Scientist: What surface of the target, an adenosylcobinamide kinase from Eubacteriales, does this 70-residue minibinder cover?

Colleague: A largely hydrophobic stretch of strands near the C-terminus, with neighbouring loops and a few charged side chains. All structures and binding changes here are computed, not measured: they come from a prediction model's interface score for each variant.

Scientist: The target sequence is: MNCELKNASHFITKGCLNLILIFGGAYSGKLSFVKEKFGILDEEVLTLDNIDNLEIDFSKKVINNFHMFTYKMSLENKDPLQYILENKDLFKEKIIISDDICQGIVPLKKEDRFWRENTGRCLQYISSNSKAIYRVFCGIPMVIKDDE

The starting binder is: SDVMARFERIKAEVENDPEAREALQQDVREYSELVRRAENGELPEGYVVKPSEENRMIHRMFVEYFKSQQ

The predicted pose of the binder on its target:
């Protein structure tokens, strides 16, 4: 973890993707914050809320519910981090919104634990390649990482 | 007072929604852990956790609220 984050703080690594990550609880108001902060229109948002169609539409600026994409990949025994790595150019400059599912009560089912692990690895990579990170709690953003 | 109004509104919103209430309680715990790690220098290099006064106030209100419910 720490070694990867140190590497990700290199300007070259950050400059390659320039992501923005917003995370927090399921009911924290993340999407509303993103729309207001960045002037995002509804048509610019991909919301991953249909289990039968969780394909990422890279024509959208905002990928909302990224944890659902990692959920689908985990159910299919696929590696969502590998997917990001293989599609880095398509992810450049995106705003990623995800629930924070990596802590709390450990699920009893293996597939739910696999989902948490996969999501955690993705969010660590996204965090390392983000120019800004916000945690939203009760509708109030907290700056976690902010580039100059 | 704006923070107090927000606290009361969210409390009312979760009152009759057990799933939302559980999610809020978990989010309170995760926020607490994040702040604790930041204060103890346990966060990765490059991370700055700068809670606003509004962040601190509303978090404290919900910590006490859930504590009183036990």
């Amino acid at each position: 973890m720490n070694c990867e984050l140190k590497n990700a703080s290199h300007f070259i690594t950050k400059g390659c993707l320039n992501l923005i990550l917003i995370f927090g609880g399921a009911y924290s108001g993340k999407l509303s914050f993103v729309k207001e902060k960045f002037g995002i229109l509804d048509e610019e948002v991909l919301t991953l809320d249909n289990i039968d169609n969780l394909e990422i539409d890279f024509s959208k600026k905002v990928i909302n519910n990224f944890h659902m994409f990692t959920y689908k990949m985990s159910l299919e025994n696929k590696d969502p981090l590998q997917y990001i790595l293989e599609n880095k150019d398509l992810f450049k400059e995106k705003i990623i919104i995800s629930d924070d599912i990596c802590q709390g009560i450990v699920p009893l089912k293996k597939e739910d634990r696999f989902w948490r692990e996969n999501t955690g690895r993705c969010l660590q990579y996204i965090s390392s390649n983000s120019k800004a990170i916000y945690r939203v709690f009760c509708g109030i953003p907290m700056v976690i990482k902010d580039d100059e | 007072s704006d923070v107090m109004a927000r606290f009361e509104r969210i409390k009312a919103e979760v009152e009759n929604d057990p799933e939302a209430r559980e999610a809020l309680q978990q989010d309170v715990r995760e926020y607490s852990e994040l702040v604790r790690r930041a204060e103890n220098g346990e966060l990765p290099e490059g991370y700055v956790v700068k809670p606003s006064e509004e962040n601190r106030m509303i978090h404290r209100m919900f910590v006490e609220y859930f504590k009183s419910q036990q």

Each mutant is compared with the working design, the best so far. What do A to E at position 23, Y to K at position 47 and N to Q at position 55 do to the binder?

Colleague: They are predicted to impair binding. Binder Y47 rests on target I133 and I144, whereas K47 only grazes the surface, and the backbone hydrogen bond from binder V48 to I144 disappears. E23 and Q55 keep the old contacts, so the lost ring is the likeliest cause.

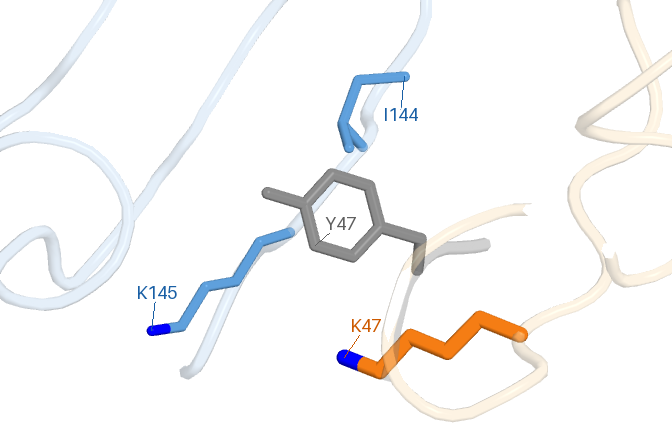
Y to K at position 47 near target I144 and K145, with the old binder overlaid on the new pose (old side chain gray, new orange, target blue). Here and below, any dashes link polar atoms that lie close in one sampled model; the text goes by what most predictions agree on, which may be fewer bonds.

Scientist: And Q to E at position 25 with K to P at position 50?

Colleague: A predicted loss. Neither new residue touches the target steadily, but binder V49 shifts from target M142 to V143, and binder A23 leaves target Y27. Proline may be reshaping the loop.

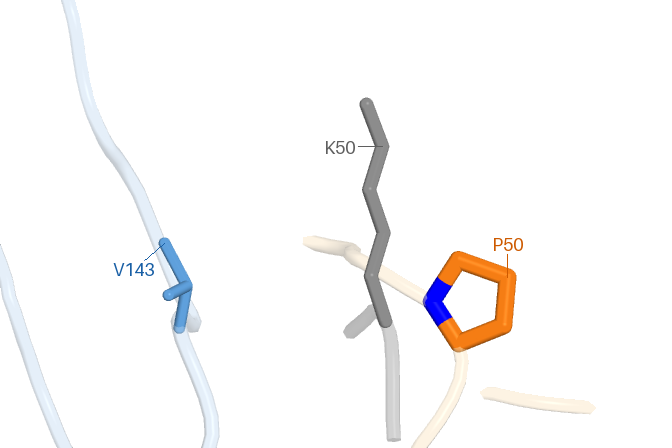
K to P at position 50, with target V143.

Scientist: How about L to F at position 24 and L to K at position 34?

Colleague: Binding is predicted to weaken sharply, and no reliable pose emerges. Binder L34 in helix 2 lies against target M142, and a lysine there would bring positive charge near target R135. The bulkier F24 could also contribute.

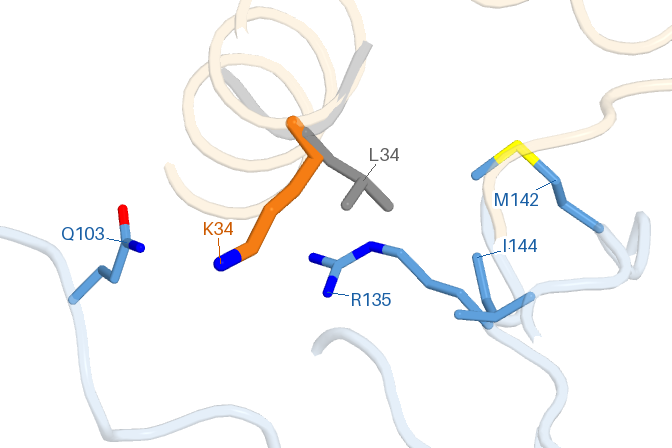
L to K at position 34, overlaid on the earlier pose, with target Q103, R135, M142 and I144.

Scientist: Take A to S at position 23, K to D at position 50 and F to A at position 62.

Colleague: That mutant is far inferior by the score, with its placement uncertain. Binder A23 normally touches target Y27, and F62 covers target C138. Removing the ring plausibly costs most, though nothing isolates it.

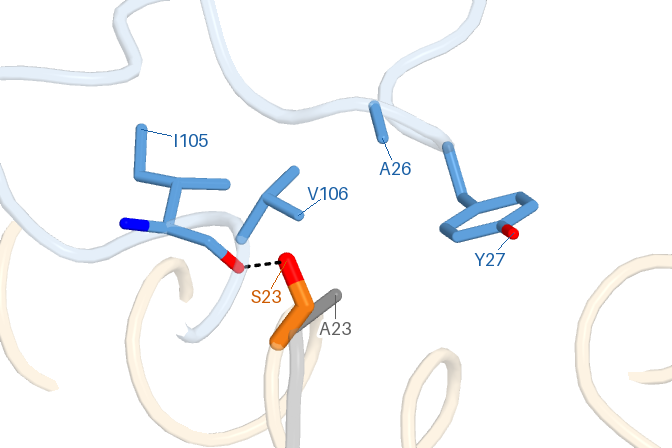
A to S at position 23, with target A26, Y27, I105 and V106.

Scientist: What about E to W at position 30, V to I at position 48 and K to Y at position 50?

Colleague: A large predicted loss, leaving no trustworthy pose. Binder E30 forms a salt bridge with target R135, although it lies near the like-charged D100. Tryptophan may be too bulky for that polar spot.

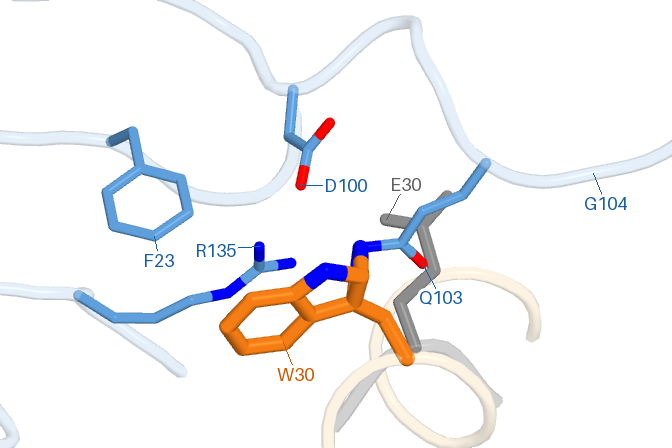
E to W at position 30, with target F23, D100, Q103, G104 and R135.

Scientist: And L to I at position 34, P to V at position 51 and S to Y at position 52?

Colleague: These are predicted to weaken binding. I34 adds target F23 and R135 to its M142 contact, V51 stays on M142, and Y52 reaches V143. The contacts don't explain the loss.

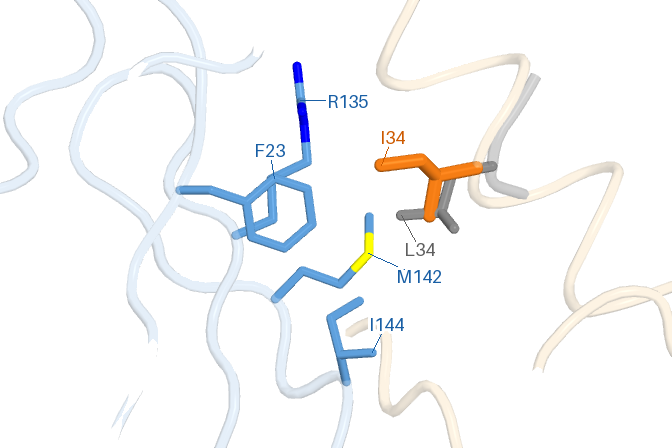
L to I at position 34, with target F23, R135, M142 and I144.

Scientist: What happens with R to K at position 6 and K to P at position 50?

Colleague: The pair is inferior by the score. In helix 1, K6 still touches target I140 but lacks arginine's hydrogen bond to the C138 backbone. Binder V48 also loses its bond to target I144, so proline may again disturb the loop.

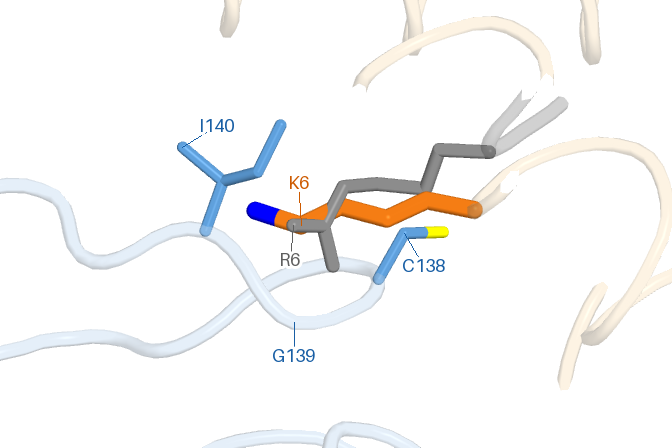
R to K at position 6, with target C138, G139 and I140.

Scientist: Consider E to V at position 19, L to I at position 34 and F to R at position 62.

Colleague: They are predicted to impair binding severely, and the complex cannot be modelled confidently. I34 allowed a pose earlier and E19 only brushes target Y27, so I suspect the charge replacing F62's ring on target C138.

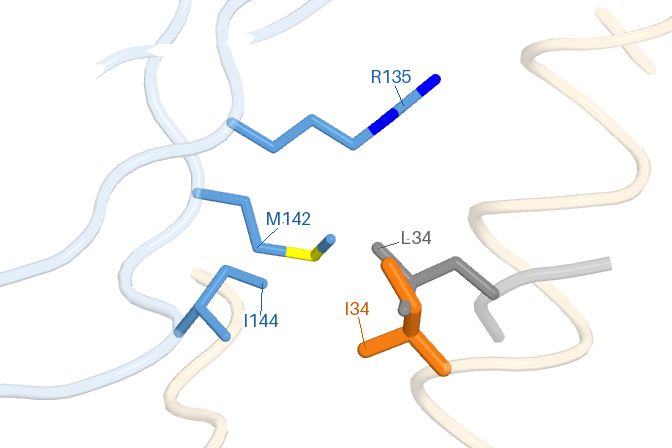
L to I at position 34, with target R135, M142 and I144.

Scientist: And F to R at position 62 with Q to S at position 26?

Colleague: Another large predicted loss without a dependable pose. Binder Q26 hardly meets the target. Every mutant lacking F62 has lost its pose, suggesting that target C138 needs hydrophobic cover from helix 3.

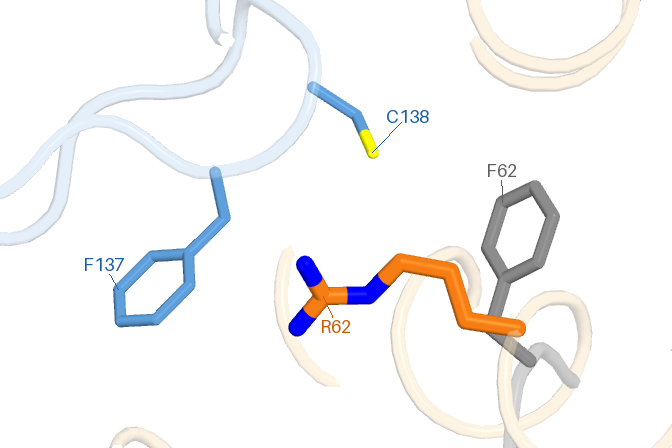
F to R at position 62, with target F137 and C138.

Scientist: How do A to R at position 20 and Y to F at position 31 fare?

Colleague: They are predicted to strengthen binding greatly, and both enter the working design. R20 keeps the contact with target Y27, offering a longer side chain to its ring. F31 stays on target F137 and M142, without a hydroxyl that may be costly to bury. Either replacement could be responsible.

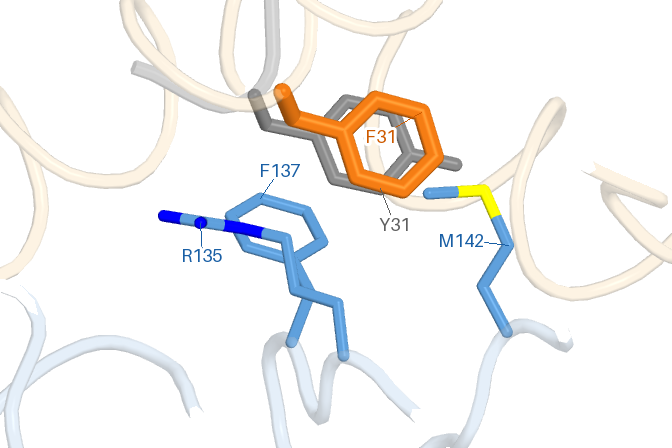
Y to F at position 31, with target R135, F137 and M142.

Scientist: What of A to L at position 23, Y to Q at position 47 and I to R at position 58?

Colleague: Far inferior by the score, with no convincing placement. Binder I58 nestles against target F137, C138 and I140, a poor setting for a charge, while Q47 gives up the ring on target I133 and I144. Both are plausible causes.

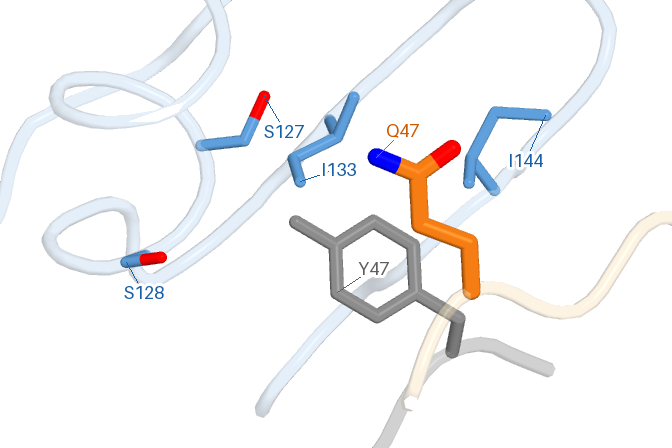
Y to Q at position 47, with target S127, S128, I133 and I144.

Scientist: And E to S at position 30, Y to W at position 47 and N to Q at position 55?

Colleague: A predicted gain, and all three join the working design. S30 hydrogen-bonds to target D100 and R135, removing the like-charge pairing with D100. W47's larger ring adds target F23 to I133 and I144. Q55 keeps the bond to the target's P141 backbone and also leans on I140. Their separate shares are unknown.

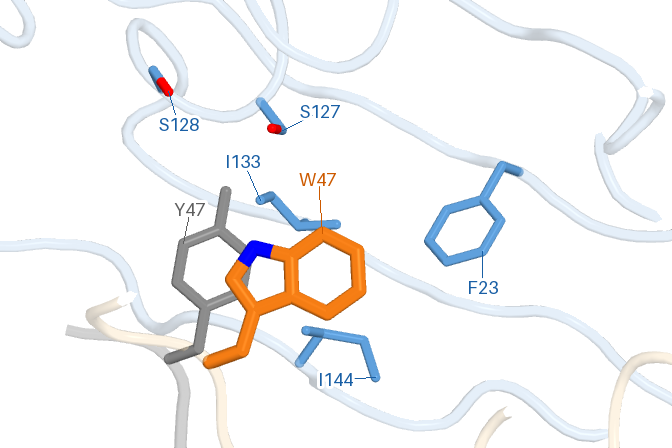
Y to W at position 47, with target F23, S127, S128, I133 and I144.

Scientist: What about R to H at position 20 and E to Q at position 33?

Colleague: Predicted binding is essentially unchanged, so the working design stays. H20 still lies on target Y27, although binder E19 loses its hydrogen bond there, and Q33 makes no lasting contact. Arginine itself seems dispensable.

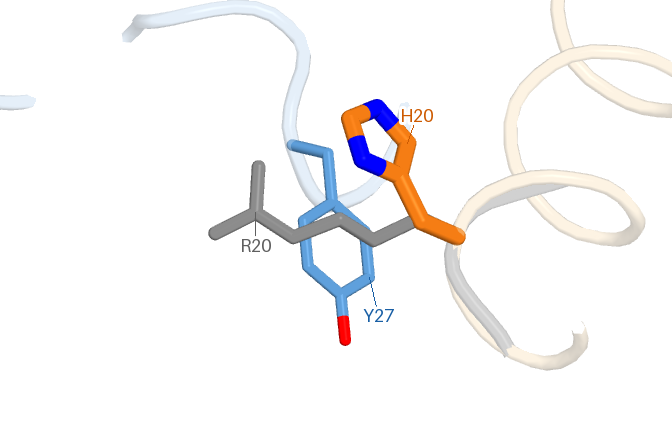
R to H at position 20, with target Y27.

Scientist: Take D to L at position 27, S to N at position 30 and H to M at position 59.

Colleague: Binding is predicted to weaken greatly, and the pose becomes uncertain. Binder D27 hydrogen-bonds to the target's G25 backbone and forms a salt bridge with R135; leucine can do neither. Altering S30's bonds or H59's contact with target F137 may add to the cost.

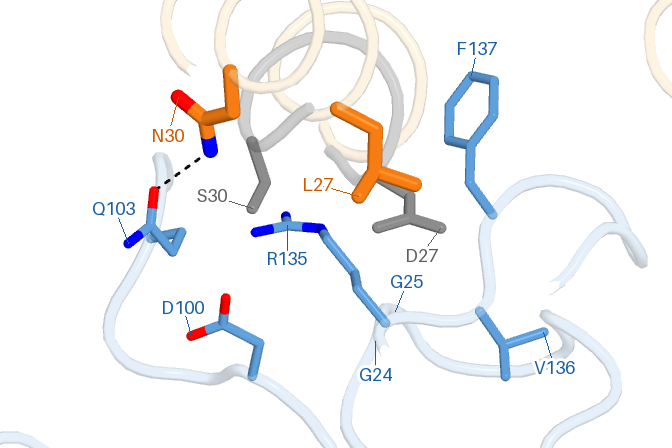
D to L at position 27 and S to N at position 30, with target G24, G25, D100, Q103, R135, V136 and F137.

Scientist: And A to L at position 23, D to G at position 27 and V to I at position 48?

Colleague: A large predicted loss. L23 and I48 keep their contacts, but G27 offers only a backbone hydrogen bond to target R135, and binder F31 slips off target F137. The missing carboxylate probably matters, and glycine may also loosen the helix.

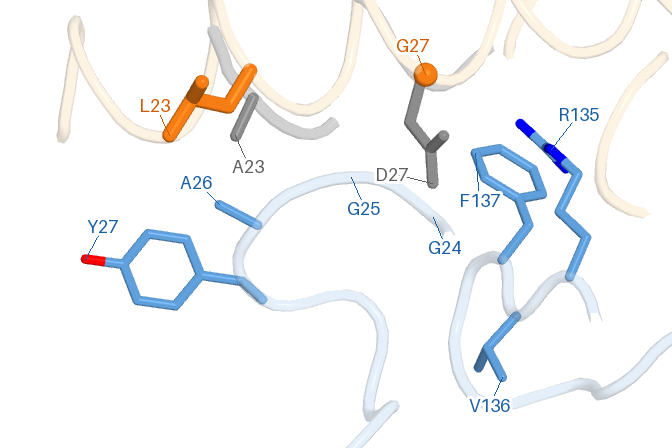
D to G at position 27 and A to L at position 23, with target G24, G25, A26, Y27, R135, V136 and F137.

Scientist: How about D to S at position 17, R to A at position 20 and Q to N at position 55?

Colleague: This mutant is inferior by the score. Position 17 has no steady contact either way. A20 still touches target Y27, but binder E19 loses its bond to it, and the shorter N55 no longer bonds to the target's P141 backbone. Either reversion could matter.

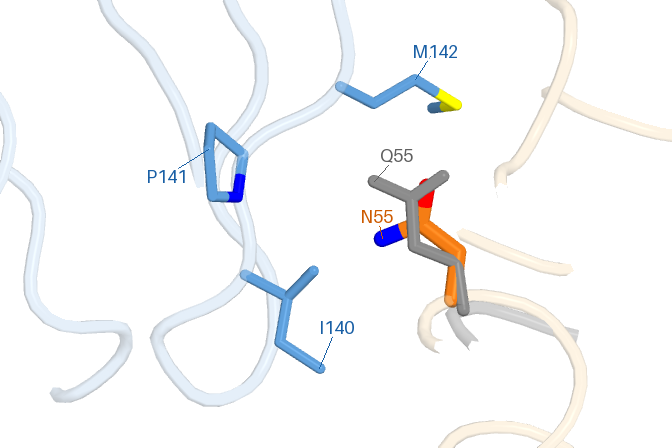
Q to N at position 55, with target I140, P141 and M142.

Scientist: And L to V at position 24, D to E at position 27 and E to K at position 33?

Colleague: They are predicted to impair binding heavily. E27 keeps the charge but bonds to the target's C138 backbone instead of G25, and the R135 salt bridge is gone. Positions 24 and 33 have little contact, so side-chain length at 27 looks important.

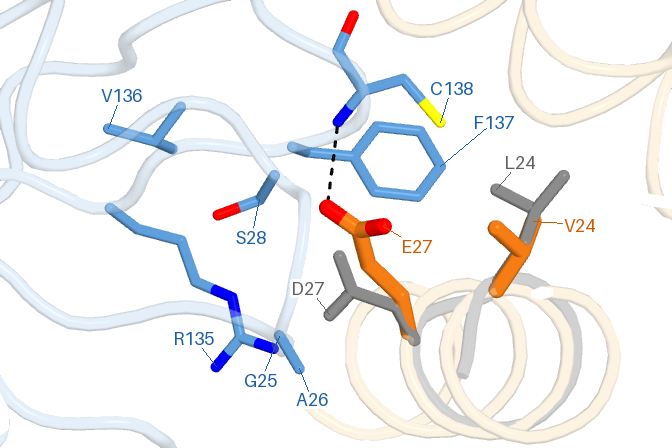
D to E at position 27 and L to V at position 24, with target G25, A26, S28, R135, V136, F137 and C138.

Scientist: Which design comes out best overall?

Colleague: The one carrying R20, S30, F31, W47 and Q55, far superior to the start by the score and with a confidently predicted interface: SDVMARFERIKAEVENDPERREALQQDVRSFSELVRRAENGELPEGWVVKPSEEQRMIHRMFVEYFKSQQ

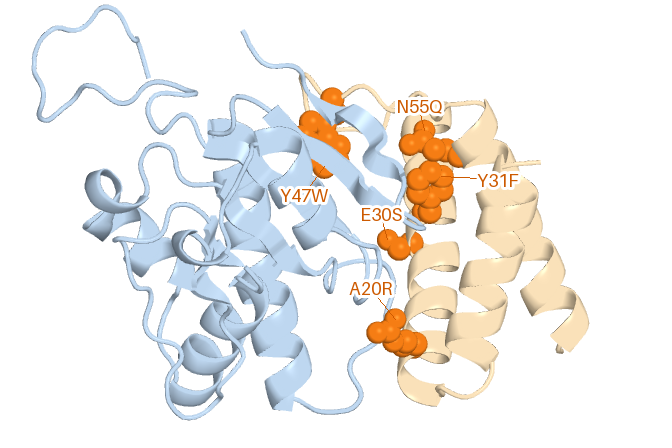
The final complex, with the target pale blue, the binder pale orange and side chains differing from the start as orange spheres.

Scientist: So what does this target want from a binder?

Colleague: The predictions favor hydrophobic cover for target F137, C138 and M142, chiefly from binder F31, I58 and F62, plus a large aromatic at binder position 47 against target F23, I133 and I144. On the polar side, they favor aspartate at binder position 27 for target G25 and R135, and a small hydrogen-bonding residue at 30 for D100 and R135. Binder R6, V48 and Q55 bond to the target's backbone, and either arginine or histidine at 20 suits target Y27.

They disfavor charges at binder positions 34, 58 and 62, lysine or glutamine at 47, proline at 50, and leucine, glycine or even glutamate at 27. Since every mutant combines replacements, each of these preferences remains an inference.